Target, a DUF433 domain-containing protein from Acidobacteriota: MAAPDKVDWSECPLVEVKPGVQSGAPVLRGTRMPANAIVDNFDYGMSPAEIAEQFELPPDPVSAILAYAQSHRVAHPV

Starting antibody Fv, its heavy chain (HC) and light chain (LC) each numbered sequentially: VH: QVQLQESGPGLVKPSQTLSLTCTVSAYSITGNYQWNWIRQHPGKGLEWIGYIFYDDDTDYNPSLKSRVTISRDTSKNQFSLKLSSVTAADTAVYYCARTNQRTRTLSWGQGTTLTVSS VL: DIQMTQSPSSLSASVGDRVTITCRASQNVYQYLAWYQQKPGKVPKPLIYSASTLQSGVPSRFSGSGSGTDFTLTISSLQPEDVATYFCHQTYSTPYTFGAGTKLELK

Predicted structure:
């Protein structure tokens, strides 16, 4: 059972880190939804459209977050 | 559909504190939305004043931050604007508005005119 | 602060004309751009969100395009009821900001 690769959000323009919000975790801008939660739901089989609908999120940023994640995963040590 | 209605005094003297209240219907202010105040000056454009989020997080326009407080009363399903030390430059139509999180569009209240005059 | 510059500030056109209004952001706002219509004495009404998505109930003659910094609102065939002021609004970064508006009149 392999853990998913972590995402480096440090350069993602679609996330923000705000003091006191989600313990400083990166969230989708203008929401309280952790960026990693978007990725986790996708990895567990939800489509981008389902994620946006389920969590009442803007659809284009959700798709962009997922595309960003695919190109910015940090490899696990072996 | 969310409905928002502003209420307030209409007229305020210079140096006083403006206090406006927005009553929200059809949706709870504890919902996952930004609750905004926006104003429109006579013959001028729109200026975002600030918002309060459902977790009481606030963000204010830096141009007004030293004079602005936005708060909410969940028991009355209301949120409020206080603007201190008003001058004639604060004369405007004031709107409350909800940001739809998915579309990022505003649902606007009816607007209330505030005049600052001696 | 992200400045939104609208062009033109006013526009006169005839029924049936194609009308184009532009909005330029001073910084990249990605797809966090909406267009509003405001008729005299009325509250603003959303037309387009996410730069190009038509708001439910808005006539299909309205369309939006662009991303990043350059955005366009188009009315494919002007109708008399489209006389209004139009403005763009960015919600990428606070303070959220509006364009100064484009007043559209019939010729």
């Amino acid at each position: 059972m392999a853990a998913p690769d972590k995402v480096d959000w440090s350069e993602c323009p679609l996330v923000e880190v705000k003091p006191g919000v989600q313990s400083g975790a990166p969230v989708l801008r203008g929401t309280r939804m952790p960026a990693n939660a978007i990725v986790d739901n996708f990895d567990y089989g939800m489509s981008p459209a389902e994620i946006a609908e389920q969590f009442e999120l803007p659809p284009d940023p959700v798709s962009a977050i997922l595309a960003y994640a695919q190109s910015h995963r940090v490899a696990h040590p072996v | 559909q969310v409905q928002l209605q502003e209420s307030g005094p209409g007229l305020v003297k210079p140096s006083q504190t403006l206090s406006l209240t927005c009553t929200v219907s059809a949706y709870s202010i504890t919902g996952n939305y930004q609750w905004n105040w926006i104003r429109q000056h006579p013959g001028k454009g729109l200026e975002w004043i600030g918002y309060i989020f459902y977790d009481d997080d606030t963000d204010y326009n830096p141009s007004l931050k030293s004079r602005v407080t936005i708060s909410r009363d969940t028991s009355k399903n209301q949120f409020s604007l206080k603007l201190s030390s008003v001058t004639a430059a604060d004369t405007a139509v004031y709107y409350c508005a909800r940001t739809n999180q998915r579309t990022r569009t505003l649902s606007w209240g009816q607007g209330t005119t505030l005049t600052v005059s001696s | 602060d992200i400045q939104m510059t609208q062009s033109p500030s006013s526009l006169s056109a005839s029924v049936g004309d194609r009308v184009t209004i532009t909005c330029r952001a001073s910084q990249n706002v990605y797809q966090y751009l909406a267009w509003y219509q405001q008729k005299p004495g009325k509250v603003p009404k959303p037309l387009i969100y996410s730069a190009s998505t038509l708001q439910s109930g808005v006539p299909s003659r309205f369309s939006g395009s662009g991303s990043g910094t350059d955005f366009t609102l188009t009315i494919s065939s002007l109708q008399p009821e489209d006389v209004a002021t139009y403005f763009c609004h960015q919600t990428y970064s606070t303070p959220y900001t509006f364009g100064a508006g484009t007043k559209l009149e019939l010729k």

All structures and binding effects here are computed predictions, not measurements.

## Step 1: HC 54 and LC 32

Problem: What is the predicted effect of HC Y54E with LC Y32H on binding?

Solution: Strongly negative. In the starting design, our template, HC Tyr54 in CDR-H2 rests against target Arg32, and LC Tyr32 in CDR-L1 against target Pro61. The variant has no reliable pose. Glutamate could in principle pair with arginine, but each substitution gives up a broad tyrosine ring, and either may be responsible.

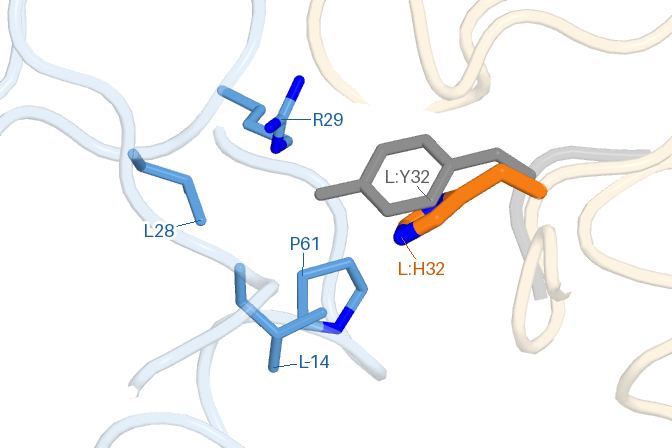
LC Y32H overlaid on the template's pose near target Arg29 and Pro61, with the old side chain gray, the new one orange and target residues blue. These views use one predicted model apiece and draw its polar contacts as dashes; the text goes by what most predictions agree on, which may be fewer bonds.

## Step 2: HC 59

Problem: Would HC D59Y be expected to hurt how this antibody sticks to the target?

Solution: Yes, it is predicted to hurt badly. HC Asp59 in CDR-H2 only grazes target Lys18, yet with tyrosine there the model cannot settle on a complex. A small acid near that lysine may matter more than the faint contact suggests.

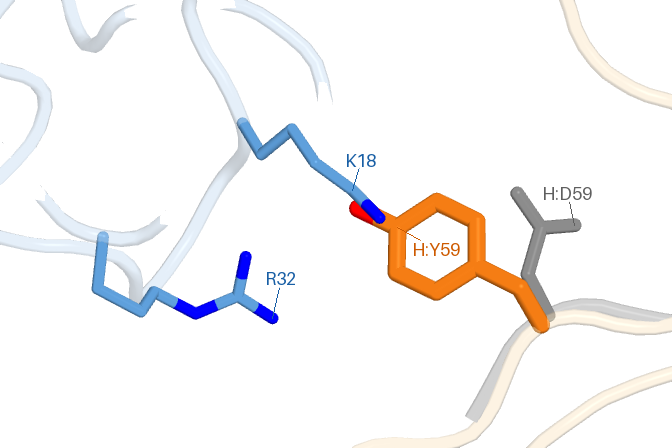
HC D59Y overlaid on the template's pose, with target Lys18 and Arg32.

## Step 3: HC 53 and LC 93

Problem: Is the variant with HC F53R and LC S93G predicted to be a stronger or weaker binder than the template?

Solution: Much weaker. HC Phe53 in CDR-H2 lies against target Gly30, Thr31 and Arg32, while LC Ser93 in CDR-L3 just brushes target Arg29. No dependable pose emerges. The new arginine could repel target Arg32, and glycine could loosen CDR-L3, but the effects cannot be separated.

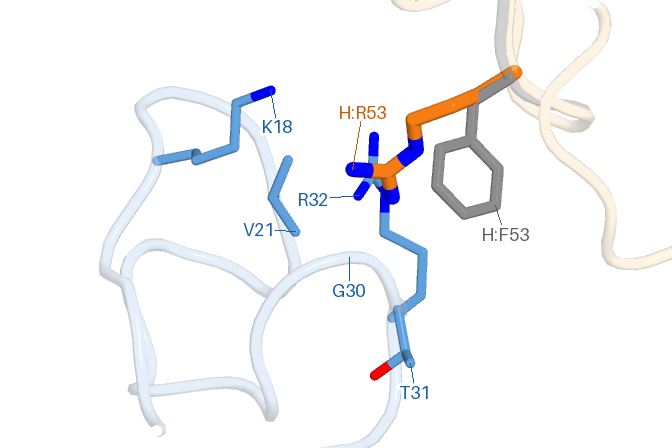
HC F53R overlaid on the template's pose, with target Gly30, Thr31 and Arg32.

## Step 4: HC 53 and LC 92

Problem: Does the variant with HC F53S and LC Y92W bind less well than the template in the model?

Solution: Yes, far less well. LC Tyr92 in CDR-L3 hydrogen-bonds to the backbone of target Pro13, leans on target Arg29 and bonds to it through its own backbone. The variant cannot be placed with confidence. Tryptophan may be too bulky here, or serine too small to replace the ring of HC Phe53.

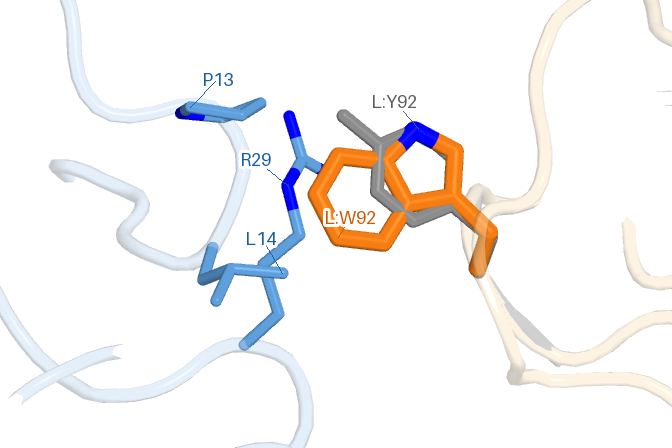
LC Y92W overlaid on the template's pose, with target Pro13, Leu14 and Arg29.

## Step 5: HC 51

Problem: Could HC Y51H boost the antibody's predicted affinity?

Solution: No, it likely reduces binding sharply. HC Tyr51 in CDR-H2 forms a hydrogen bond with target Lys18, and the histidine variant has no trustworthy pose. Histidine can also accept hydrogen bonds, but it is shorter and may not reach the lysine.

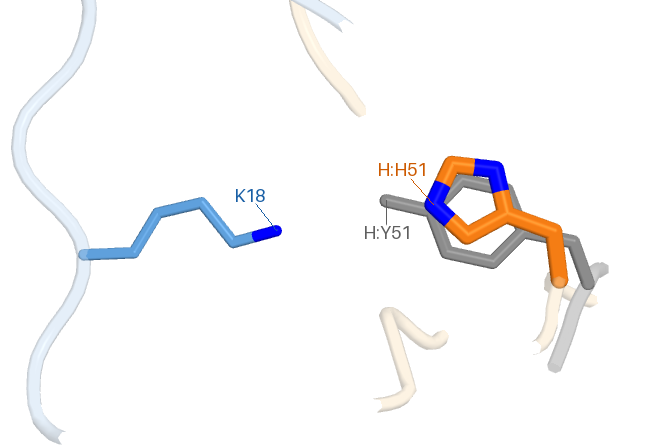
HC Y51H beside target Lys18.

## Step 6: HC 51

Problem: What verdict would you expect on HC Y51W for binding the target?

Solution: Unfavourable; predicted binding falls steeply. Tryptophan is aromatic but lacks tyrosine's hydroxyl, and the pose is again uncertain. With a smaller and a larger ring both faring poorly, the position seems to need an oxygen placed to meet target Lys18.

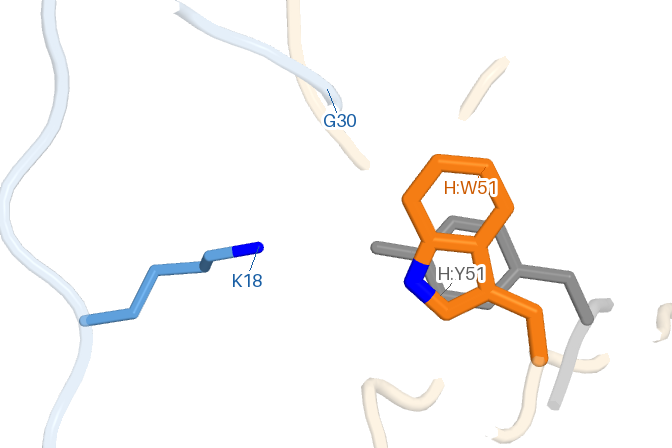
HC Y51W with target Lys18 and Gly30.

## Step 7: HC 54 and LC 30

Problem: How do HC Y54W and LC Y30S together affect predicted binding?

Solution: Very negatively. The template sets HC Tyr54 against target Arg32 and LC Tyr30, in CDR-L1, against target Pro13. The variant yields no convincing complex. Aromatic rings stack well on proline, which serine cannot do, though the larger ring at HC 54 could equally be the cause.

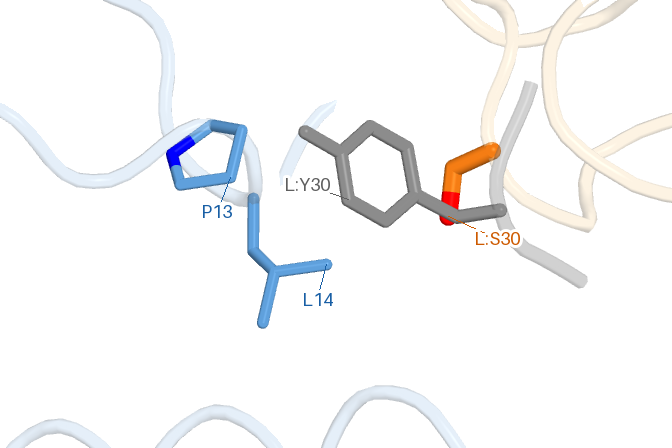
LC Y30S with target Pro13 and Leu14.

## Step 8: LC 92

Problem: Would LC Y92F be expected to hurt the antibody's hold on the target?

Solution: No, it should help a great deal. Removing the hydroxyl costs the hydrogen bond to the backbone of target Pro13, but LC Phe92 packs against that proline instead and keeps its packing and backbone bond with target Arg29. A nonpolar ring of this size plausibly suits the spot, since burying a hydroxyl costs energy that a hydrogen bond may not repay. This variant becomes the template.

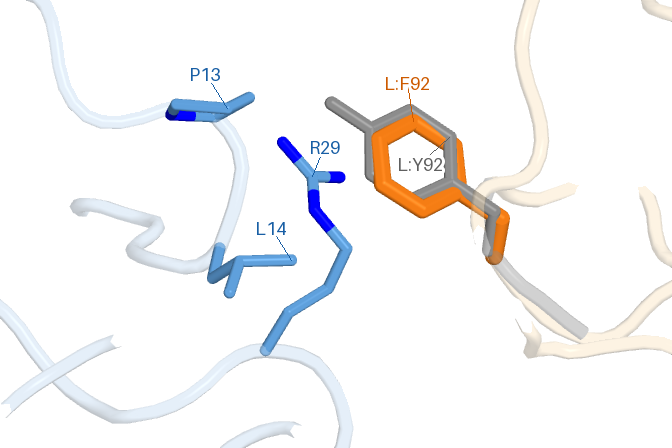
LC Y92F with target Pro13, Leu14 and Arg29.

## Step 9: HC 53

Problem: Is the HC F53E variant a stronger or weaker predicted binder than the template?

Solution: Far weaker. Without HC Phe53 covering target Gly30, Thr31 and Arg32, the model finds no firm pose, even though glutamate complements arginine's charge. This substitution stands alone and agrees with steps 3 and 4, suggesting that this stretch needs a flat, hydrophobic partner.

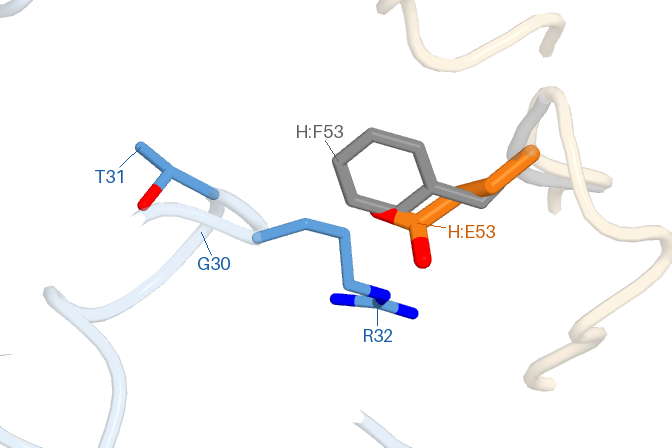
HC F53E overlaid on the template's pose, with target Gly30, Thr31 and Arg32.

## Step 10: HC 54 and LC 32

Problem: Is the variant with HC Y54R and LC Y32L predicted to bind less well than the template?

Solution: Yes, much less well. As in step 1, the tyrosines facing target Arg32 and Pro61 are both replaced, and no reliable pose remains. Arginine brings like charges together, and leucine lacks a flat face for the proline. Either could explain the drop.

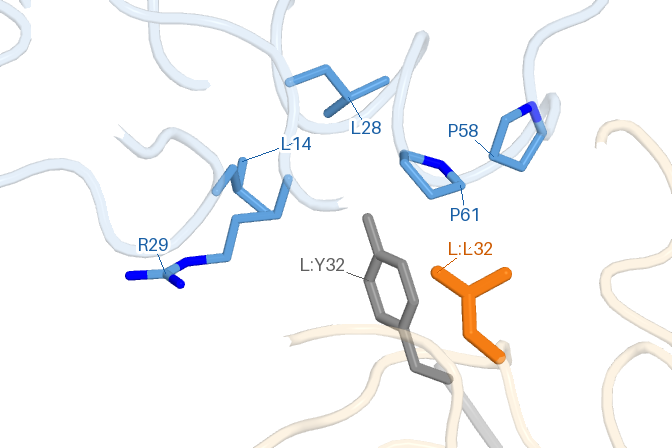
LC Y32L with target Leu28, Arg29, Pro58 and Pro61.

## Step 11: HC 57

Problem: Could HC D57Y raise the predicted affinity?

Solution: No, binding likely stays about level. HC Asp57 in CDR-H2 forms salt bridges with target Lys18 and Arg32 and packs against target Val21 and Arg32. Tyrosine gives up the charge pairing and lies against Lys18 and Val21, while HC Phe53 loses its contact with target Gly30. The new packing may roughly offset these losses. The template keeps aspartate.

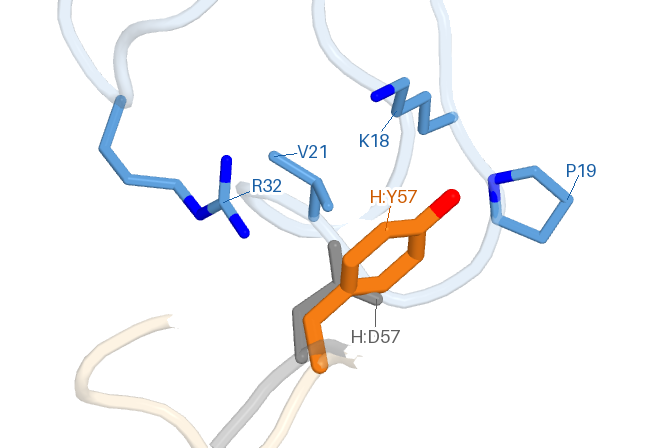
HC D57Y with target Lys18, Val21 and Arg32.

## Step 12: HC 101 and LC 31

Problem: What verdict does the model give HC Q101E with LC Q31G?

Solution: Unfavourable; predicted binding goes down. HC Gln101 in CDR-H3 packs against target Thr31 and hydrogen-bonds to the backbone of target Glu56. Glutamate only skims this region, perhaps because it cannot donate a hydrogen bond and sits near another acid. Glycine at LC 31 in CDR-L1 also loses a faint contact with target Asp60, so the cost may be shared.

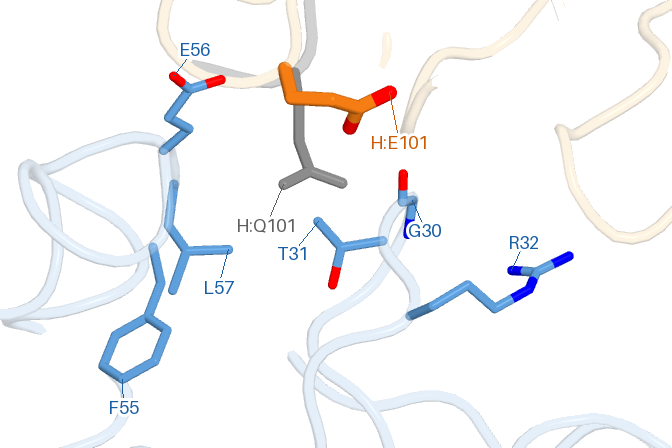
HC Q101E with target Thr31, Phe55 and Glu56.

## Step 13: HC 33 and HC 100

Problem: What is the predicted effect of HC Y33H with HC N100D on binding?

Solution: Positive. Neither HC 33 in CDR-H1 nor HC 100 in CDR-H3 keeps steady contact with the target, before or after, so their contacts do not explain the gain. They may act indirectly by shaping the loops, and neither can be credited alone. Both are carried into the new template.

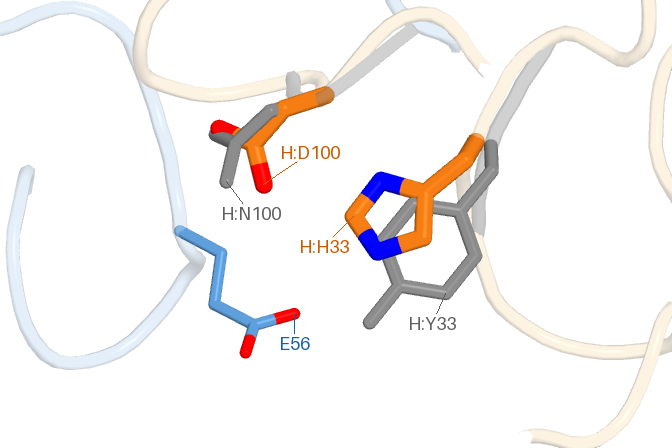
HC Y33H and HC N100D with target Glu56.

## Step 14: HC 101

Problem: Would HC Q101M be expected to hurt binding?

Solution: Yes, it is predicted to hurt severely. In the current template, HC Gln101 rests on target Thr31 and hydrogen-bonds to the backbone of target Phe55 and Glu56. Methionine leaves the pose unresolved. It is similar in size but, like glutamate in step 12, cannot donate to backbone carbonyls, which points to the amide as the key feature.

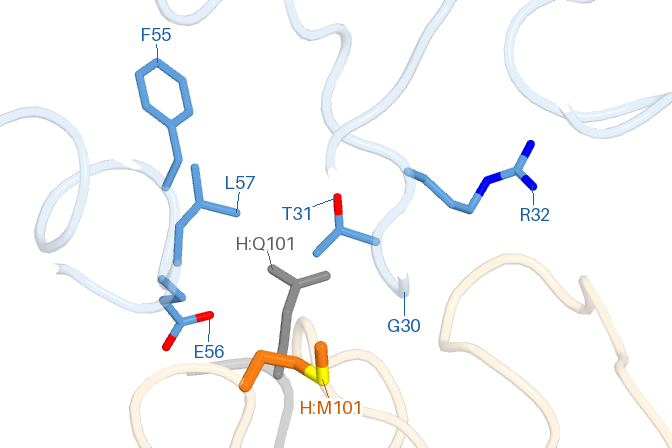
HC Q101M with target Thr31, Phe55 and Glu56.

## Step 15: HC 102

Problem: Should the HC R102Y variant be a stronger or weaker binder than the template?

Solution: Much weaker, by prediction. HC Arg102 in CDR-H3 lies along target Glu56 and Leu57. Tyrosine contacts target Leu57 and Pro59 instead, and neighbouring HC Gln101 loses its bond to the backbone of target Phe55. A flexible, positive side chain may suit this acidic patch better, and the rigid ring may displace the loop.

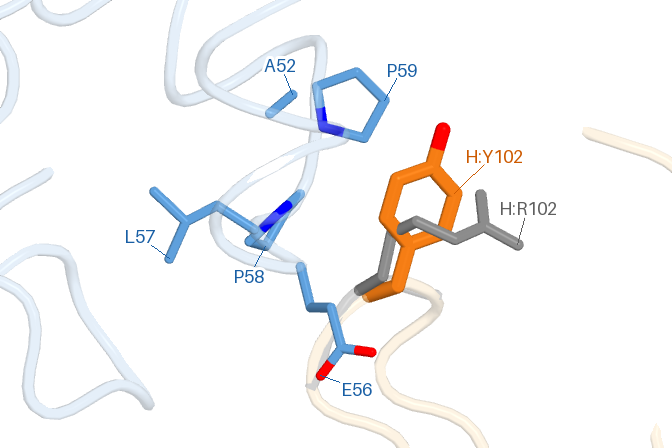
HC R102Y with target Glu56, Leu57 and Pro59.

## Step 16: LC 30 and LC 93

Problem: Does the variant with LC Y30R and LC S93D bind less well than the template in the model?

Solution: Yes, far less well. LC Tyr30 now covers target Pro13 and Leu14, and LC Ser93 lightly touches target Arg29. Although aspartate might attract that arginine, no credible pose results. Losing the ring over a hydrophobic patch would fit step 7 too, but neither step isolates it.

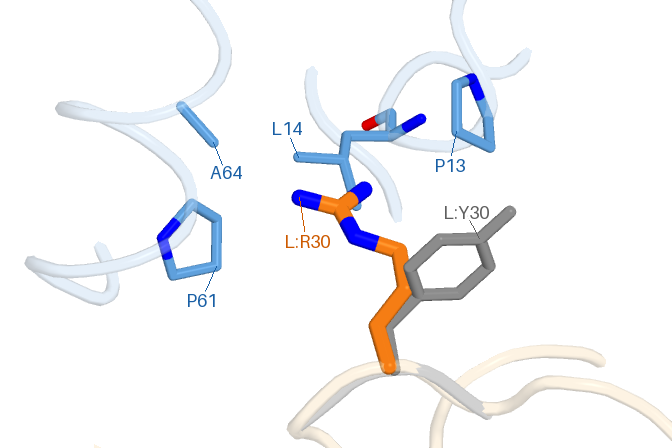
LC Y30R overlaid on the template's pose, with target Pro13 and Leu14.

## What the target wants

The best design is the template from step 13, carrying LC Y92F, HC Y33H and HC N100D. It is predicted to bind far better than the start, with moderate confidence in its modelled interface.

Final sequence: VH: QVQLQESGPGLVKPSQTLSLTCTVSAYSITGNHQWNWIRQHPGKGLEWIGYIFYDDDTDYNPSLKSRVTISRDTSKNQFSLKLSSVTAADTAVYYCARTDQRTRTLSWGQGTTLTVSS VL: DIQMTQSPSSLSASVGDRVTITCRASQNVYQYLAWYQQKPGKVPKPLIYSASTLQSGVPSRFSGSGSGTDFTLTISSLQPEDVATYFCHQTFSTPYTFGAGTKLELK

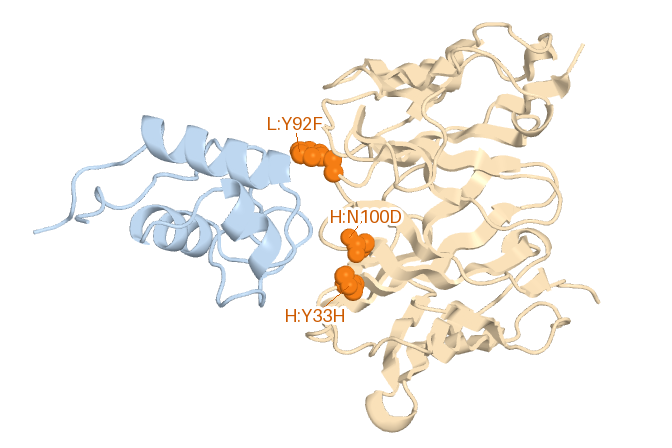
The whole final complex, with the target pale blue, the antibody pale orange and side chains that differ from the start as orange spheres.

Around target Lys18 and Arg32, the predictions favor rings and acids from CDR-H2: Tyr51 for its hydroxyl, Phe53 and Tyr54 for packing, and Asp55, Asp57 and Asp59 for salt bridges. Of these acids, HC 57 tolerates tyrosine and HC 59 does not.

Along target Phe55 to Leu57, they favor an amide donor at HC 101 and arginine at HC 102. HC Asn32 also hydrogen-bonds to target Glu56, and HC Arg104 to the backbone of target Gly30, though neither is varied. The HC His33 and Asp100 pair appears to help indirectly.

On the light chain, they favor phenylalanine at LC 92 against target Arg29. Tyrosines at LC 30 and LC 32, facing target Pro13 and Pro61, seem worth keeping, though each is changed only alongside another substitution.

The predictions argue against trading interface rings for charged or small side chains, swapping HC Tyr51 for another ring, removing the amide at HC 101, and putting tyrosine at HC 102.